Q: The target is the probable chemoreceptor glutamine deamidase CheD from Thermodesulfobium.

Target sequence: MAEYFCGMGEWAVGQAGDILCARGLGSCIGLVLIDNKKRMAAMAHVMLPSSNGKTDMPTKYADTAVNFLLEQLRKNGSSMDISSKMAGGAKMFNVSESSLLDIGRRNAEALENSLKEAGITLVSKDVGGSFARTVTFDVMKRKFLVKTIGRGEVEI

Starting nanobody, numbered sequentially along the chain: QVQLVESGGGLVQAGGSLRLSCAASGSTYSMALVGWYRQAPGKQRDFLAVIYSDGDTEYADSVKGRFTISRDNAKNTAYLQMNSLKVEDTAVYYCAAVFDEDPDRLYWGQGTQVTVSS

The two are predicted to dock like this:
């Protein structure tokens, strides 16, 4: 039994008894891919929407993270019957009324597109808003908790 | 330490053109996005244009068709080509950027003056 902490652009795979965690999700998104038949999951702390051909940190980018996590699940003996959940993607900048600086929205859209292209159902999401989140996933219980500053903890 | 430095400002006649540059220094990380804003005396800072690392762009309606934002990722530099300048374009122009090491940190340049004379 272990608790795995996914820092910015990092990832982890968990088995029964493990907890996967991502903290400080401002515009970043905590994405979990869940094996529907085995007690196994993979989490990434996704930071940016597009990799632009960079290959050194696949889970840093929404357009490369999903396929990378699927590969890690396969290597760890996953059934490859996978669903997903995610949270984060807040708008952290408030420069002016006309500001278009919304990396969080772009992260969420890019991840949803990547999940769709991979044929993975997005079961639930808690994205947007203006407050940072922390997520945890209990692999044995398949319980995804989202703690948002000012709103407490919610299971999705 | 990360710094954004604007250049290319100055005095120009109405109808003329200027090209502004915004160069990032002190960072090995690429700009996840970079944009241009301007502020005339006594007014709020106005959004003009933004370009993302994938080349996607967005423009304020007031400058669409006259201003073009671009970037050179190898030089970690962004540009604002300003054509058909009007007296009302007179302002201090600022670049702002987010780097890919922390998408929740916004950096600002110190600004460059653009003055359009009639």

A: Every structure and effect described here comes from a computer prediction of the complex, not from measurement.

Q: What does Val50→Asp/Ser53→Lys do in the nanobody's CDR2?

A: It is predicted to be strongly deleterious. Originally, Val50 grazes the target's Leu101 and Ser53 hydrogen-bonds to the target's Asn52. The variant has no reliable pose, so its contacts are unknown. Placing a charge beside a leucine may be costly, but either mutation could be responsible.

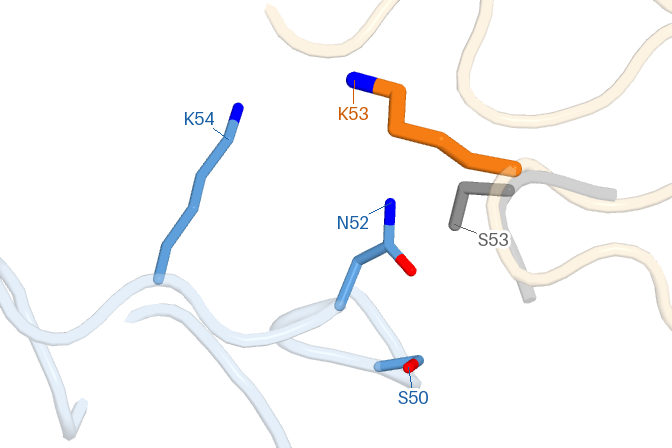
Ser53→Lys near the target's Ser50, Asn52 and Lys54, with the old side chain gray, the new one orange and target residues blue. Only one of the repeated predictions is pictured each time, with dashes for its possible hydrogen bonds; the discussion ignores those that don't recur across predictions.

Q: What about Asp102→Ser/Leu106→Trp in CDR3?

A: This pair is predicted to be severely deleterious. Asp102 only brushes the target's Met47, while Leu106 rests against the target's Phe93 and Leu101. The variant cannot be docked with confidence. Tryptophan may be too bulky for that hydrophobic patch, though its effect is not isolated.

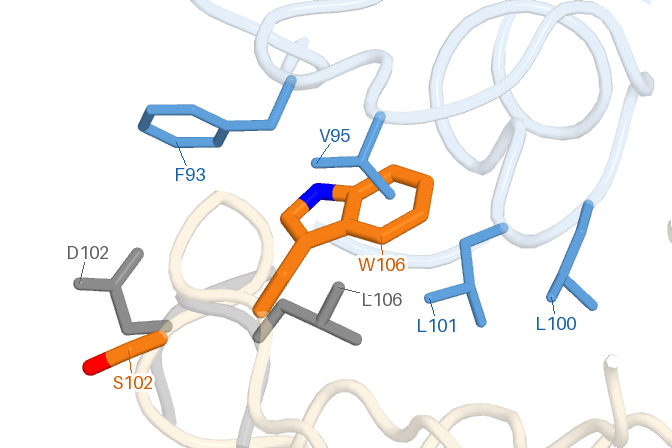
Leu106→Trp and Asp102→Ser, with the target's Phe93, Val95, Leu100 and Leu101.

Q: And Tyr52→Phe/Asp100→Gly?

A: The predicted effect is neutral. In CDR2, Phe52 still lies against the target's Arg106 but lacks the hydroxyl that bonds to the target's Leu100 backbone. In CDR3, Gly100 keeps a backbone hydrogen bond to the target's Lys60, giving up packing on Leu48 and a salt bridge to Lys54.

The binder's Ser53 also loses its hydrogen bond, but its neighbors may compensate: Ala32 takes over against Leu48, and Glu58 replaces Asp54 in pairing with Arg106.

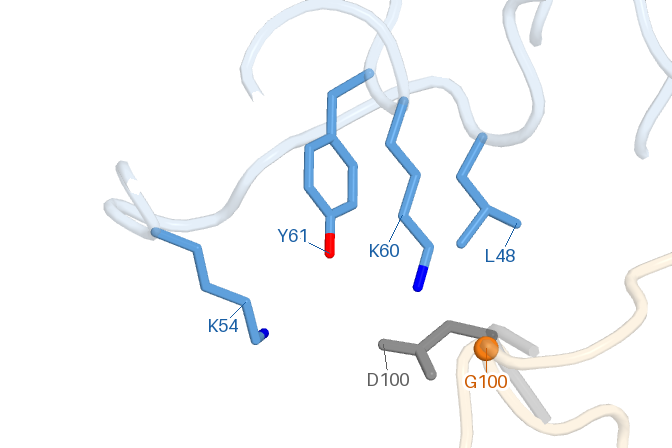
Asp100→Gly among the target's Leu48, Lys54, Lys60 and Tyr61.

Q: How does Glu101→Asp/Leu106→Met fare?

A: It is predicted to be beneficial, and becomes the incumbent. Either acid at binder position 101 only skims the target's Met8 and Met47. Met106 keeps leucine's contact with the target's Phe93 but drops the one with Leu101. These contacts do not explain the gain, and neither mutation can claim it alone.

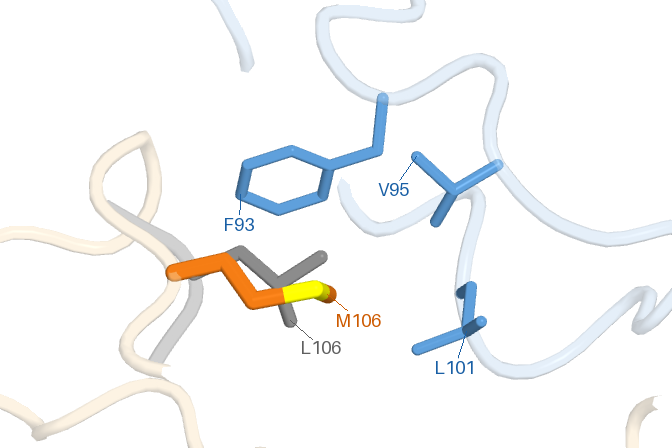
Leu106→Met beside the target's Phe93, Val95 and Leu101.

Q: From there, what does Ser30→Glu/Met106→Leu do?

A: It is predicted to be neutral. Leu106 regains the target's Leu101. In CDR1, where Ser30 hardly reaches the target's Lys54, Glu30 forms a salt bridge with it. The binder's Asp100 loses its own bridge to that lysine, so the new pairing appears to be merely an exchange of partners.

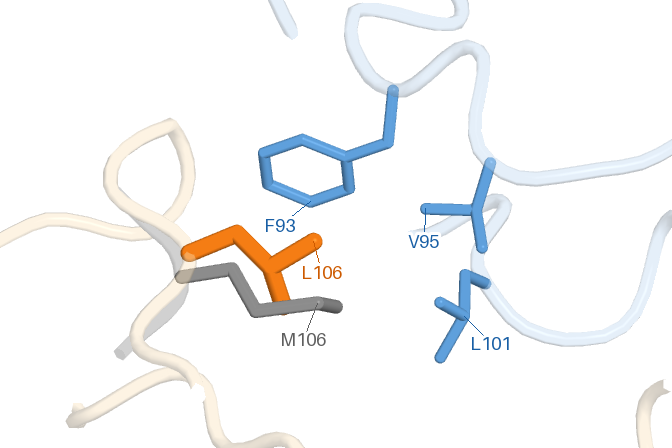
Met106→Leu with the target's Phe93, Val95 and Leu101.

Q: What about Glu58→Ile/Asp102→Leu?

A: The prediction is again neutral. In CDR2, Glu58 hydrogen-bonds to the target's Ser98 and Ser99 and leans on Ser98 and Leu100; isoleucine keeps only the Leu100 contact. Leu102 trades a faint touch on the target's Met47 for one on Met8.

The binder's framework Tyr37 gains a hydrogen bond to the target's Ser96 backbone, while binder residues Phe47 and Asp100 let go of Ser98 and Lys60, respectively. The added hydrophobic side chains bring no evident advantage.

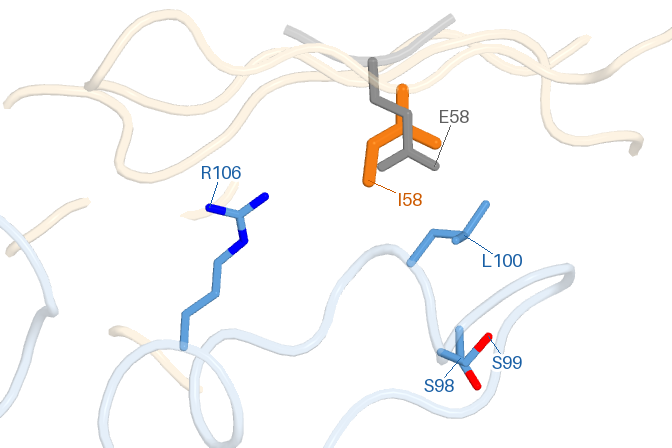
Glu58→Ile near the target's Ser98, Ser99, Leu100 and Arg106.

Q: What happens with Asp104→Phe in CDR3?

A: It is predicted to be strongly deleterious. Asp104 nestles against the target's Gly26, Ser27 and Met92, hydrogen-bonding to both the side chain and backbone of Ser27. With phenylalanine, no dependable pose emerges. The ring cannot make those bonds and is probably too large for the site, which suggests that the aspartate is an anchor.

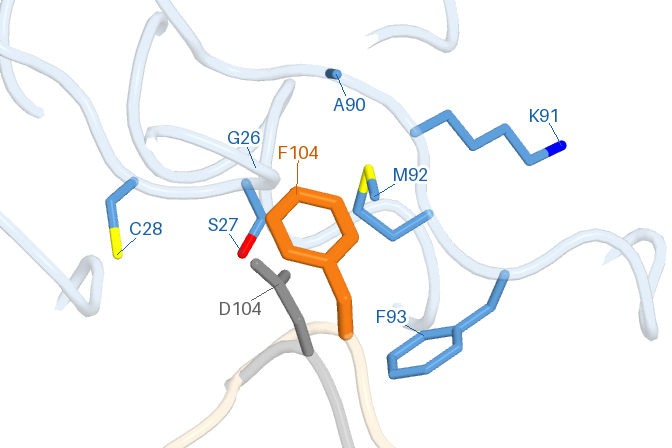
Asp104→Phe laid onto the earlier design's pose, with the target's Gly26, Ser27, Cys28, Met92 and Phe93.

Q: And Asp100→Glu/Asp101→Glu?

A: Together they are predicted to be deleterious. Glu100 retains the salt bridges to the target's Lys54 and Lys60. It loses the packing and backbone hydrogen bond with Lys60, but gains packing on Leu48 and a hydrogen bond to Tyr61. Binder residue 101 stays at the fringe of the target's Met8 and Met47. The contacts offer no clear cause.

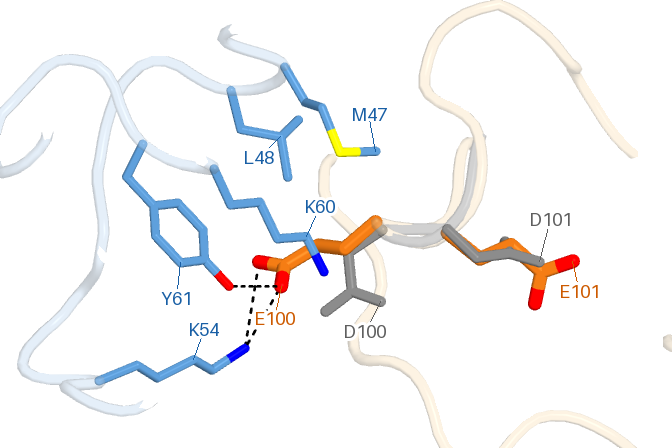
Asp100→Glu and Asp101→Glu, with the target's Met47, Leu48, Lys54, Lys60 and Tyr61.

Q: What does Asp100→Glu do alone?

A: Alone, it is predicted to be neutral. Glu100 again reaches the target's Leu48 and Tyr61, keeping the Lys54 salt bridge and the backbone bond to Lys60, though not the Lys60 salt bridge. The previous loss therefore seems to come from the binder's Glu101, or from the two glutamates combined. A residue with little target contact may still matter, perhaps by shaping its loop.

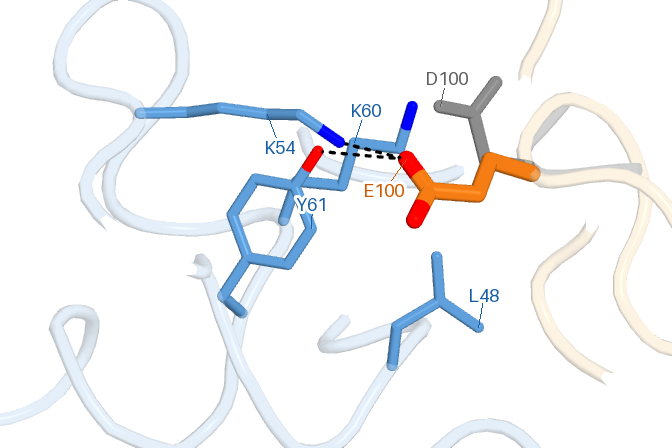
Asp100→Glu with the target's Leu48, Lys54, Lys60 and Tyr61.

Q: How about Ser53→Val/Val98→Arg?

A: A strongly deleterious effect is predicted. In the incumbent, Ser53 hydrogen-bonds to the target's Asn52, and CDR3's Val98 sits against the target's Phe93 and Ile103. The variant finds no convincing pose. Valine lacks serine's hydroxyl, and arginine brings a long, charged side chain to a hydrophobic surface; either could do the damage.

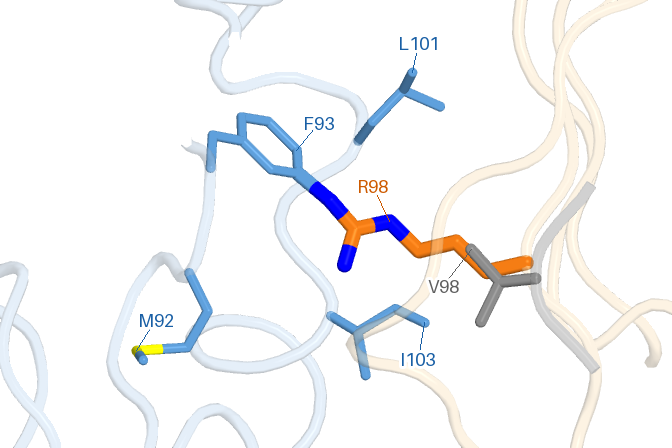
Val98→Arg near the target's Met92, Phe93, Leu101 and Ile103.

Q: What about Asp100→Glu/Met106→Glu?

A: This variant is predicted to be deleterious. Glu100 makes the same contacts as when introduced alone, where it is neutral, so suspicion falls on Glu106. That residue touches the target's Leu101 instead of Phe93, and the binder's Val98 loses Phe93 too. A carboxylate is probably a poor cover for this aromatic ring.

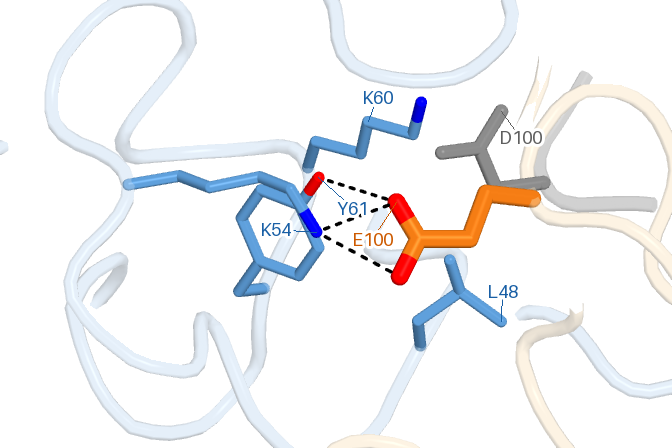
Asp100→Glu alongside the target's Leu48, Lys54, Lys60 and Tyr61.

Q: And Tyr52→Phe by itself?

A: It is predicted to be neutral. Tyr52 contacts the target's Pro49, Leu100 and Arg106 and hydrogen-bonds to the Leu100 backbone. Phenylalanine keeps only the packing on Arg106, and the binder's Asp54 loses its salt bridge to that arginine. Apparently neither the hydroxyl nor that bridge is essential here.

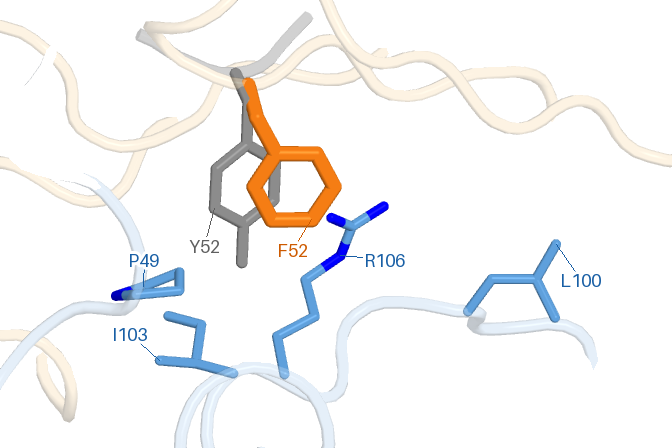
Tyr52→Phe among the target's Pro49, Leu100, Ile103 and Arg106.

Q: What does Glu58→Lys/Asp102→Glu do?

A: The pair is predicted to be beneficial and is carried forward as the new incumbent. Lys58 keeps the contact with the target's Leu100 but gives up the hydrogen bonds to Ser98 and Ser99. Glu102 loses aspartate's light touch on the target's Met47 and has no consistent partner.

The binder's Tyr37 and Phe47 gain hydrogen bonds to the target's Ser96, while its Asp100 loses the bonds to Lys60. Much of this also happens in the neutral Glu58→Ile/Asp102→Leu variant, so the source of the gain is unclear.

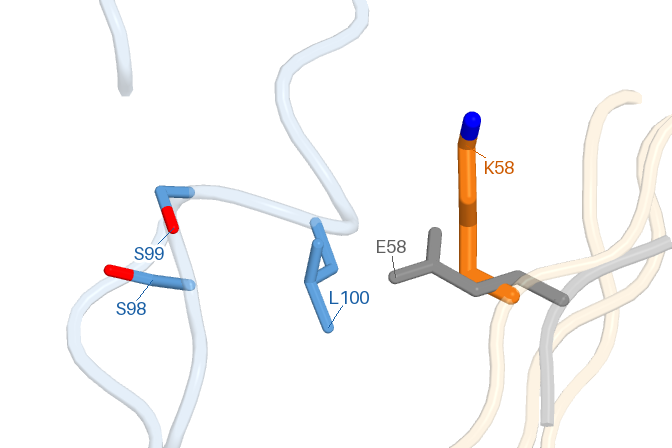
Glu58→Lys beside the target's Ser98, Ser99 and Leu100.

Q: How does Asp54→Asn/Asp100→Thr compare?

A: It is predicted to be deleterious. Asn54 loses the salt bridge to the target's Arg106 and only grazes Ser50 and Asn52. Thr100 still meets the target's Leu48 but cannot form a salt bridge with Lys54. Removing two acids from a basic surface plausibly hurts. Still, both bridges also vanish in the neutral Tyr52→Phe/Asp100→Gly variant, where the binder's Glu58, now a lysine, steps in at Arg106.

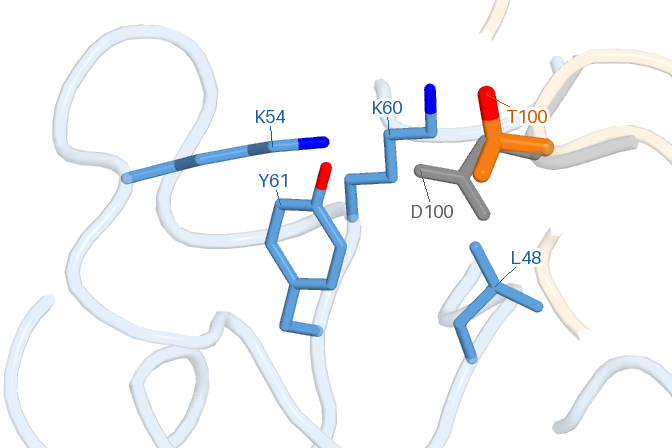
Asp100→Thr with the target's Leu48, Lys54, Lys60 and Tyr61.

Q: And Val98→Ile/Met106→Val?

A: These mutations are predicted to be deleterious together. Both residues keep their old contacts and add the target's Leu101. However, the binder's Tyr37 loses the target's Val95 and Ser96, its Ser30 loses a hydrogen bond to Lys54, and its Lys58 comes close to the target's like-charged Arg105. The altered packing may shift the nanobody at the expense of contacts farther away.

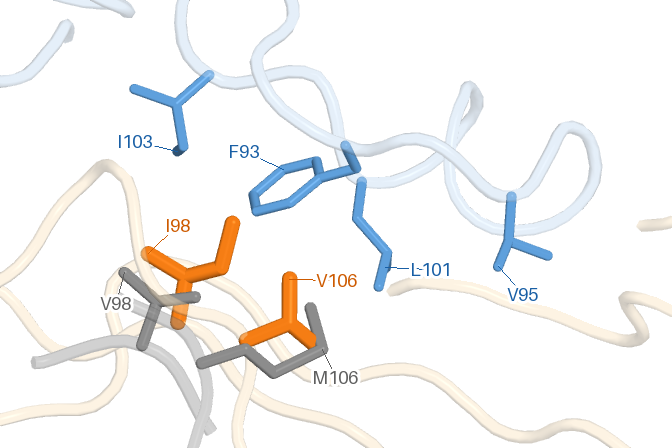
Val98→Ile and Met106→Val, with the target's Phe93, Val95, Leu101 and Ile103.

Q: What about Tyr52→Asp?

A: It is predicted to be beneficial, so it joins the incumbent. Tyrosine's packing on the target's Arg106 and hydrogen bond to the Leu100 backbone give way to a salt bridge with Arg106. The binder's Leu33 and Val50 now close against Leu100, and its Phe47 meets the target's Ser98, although its Tyr37 loses Val95, Ser96 and Leu101. The small acid probably both complements the arginine and leaves room for its neighbors to pack.

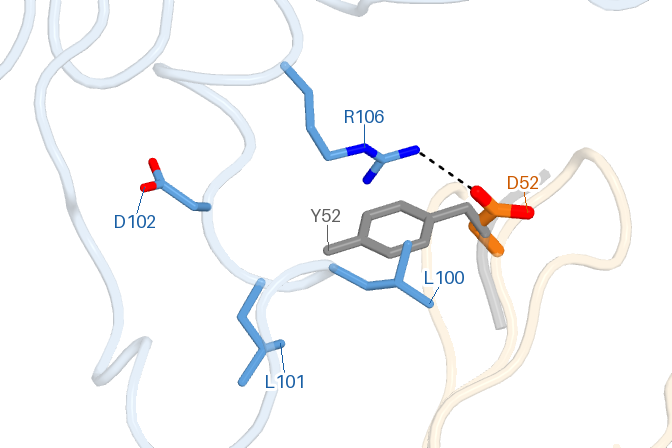
Tyr52→Asp near the target's Leu100, Leu101, Asp102 and Arg106.

Q: What does Asp52→Glu then do?

A: It is predicted to be strongly deleterious. Glutamate preserves the salt bridge to the target's Arg106. Elsewhere, the binder's Asp54 loses a hydrogen bond to the target's Ser50, and its Met106 gains contact with Leu101. Such small shifts hardly explain so large a drop, but the extra methylene may be difficult to accommodate. Charge alone is evidently not enough.

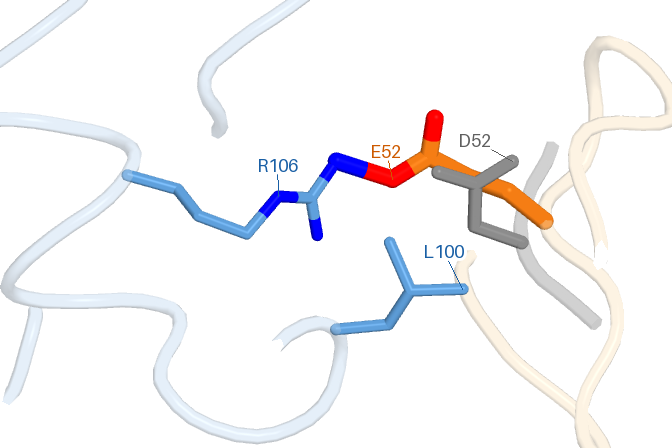
Asp52→Glu with the target's Leu100 and Arg106.

Q: Which design is best overall?

A: The one carrying Tyr52→Asp/Glu58→Lys/Glu101→Asp/Asp102→Glu/Leu106→Met. It is predicted to be far better than the starting nanobody, with a confidently modelled interface.

Final sequence: QVQLVESGGGLVQAGGSLRLSCAASGSTYSMALVGWYRQAPGKQRDFLAVIDSDGDTKYADSVKGRFTISRDNAKNTAYLQMNSLKVEDTAVYYCAAVFDDEPDRMYWGQGTQVTVSS

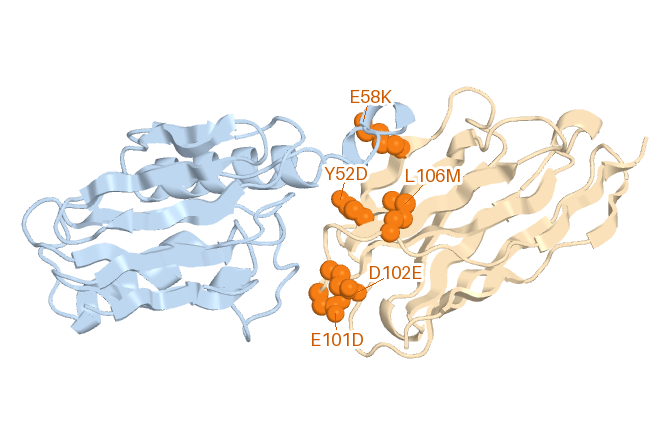
The whole final complex, with the target pale blue, the binder pale orange and the side chains that differ from the start as orange spheres.

Q: What does this target want from a binder?

A: The predictions favor a hydrophobic center with short polar side chains around it. The binder's Val98 and Met106 cover the target's Phe93, and its Leu33, Val50 and Lys58 meet the target's Leu100, with Leu33 also reaching Leu101 and Ile103. Position 106 appears to suit methionine or leucine.

Around that center, the predictions favor binder Asp104 at the target's Ser27 and binder Asp52 at the target's Arg106. The binder's Ser53 bonds to the target's Asn52, and its Asp100 pairs with the target's Lys54 and Lys60, though that position also tolerates glutamate and, in one combination, glycine. Aspartate seems preferable at binder position 101 despite its minimal contact.

The clearest things to avoid are phenylalanine at binder position 104 and glutamate at 52. Variants that put charge or a very large ring into the hydrophobic center, at binder positions 50, 98 or 106, are also predicted to fare poorly, although each carries a second mutation.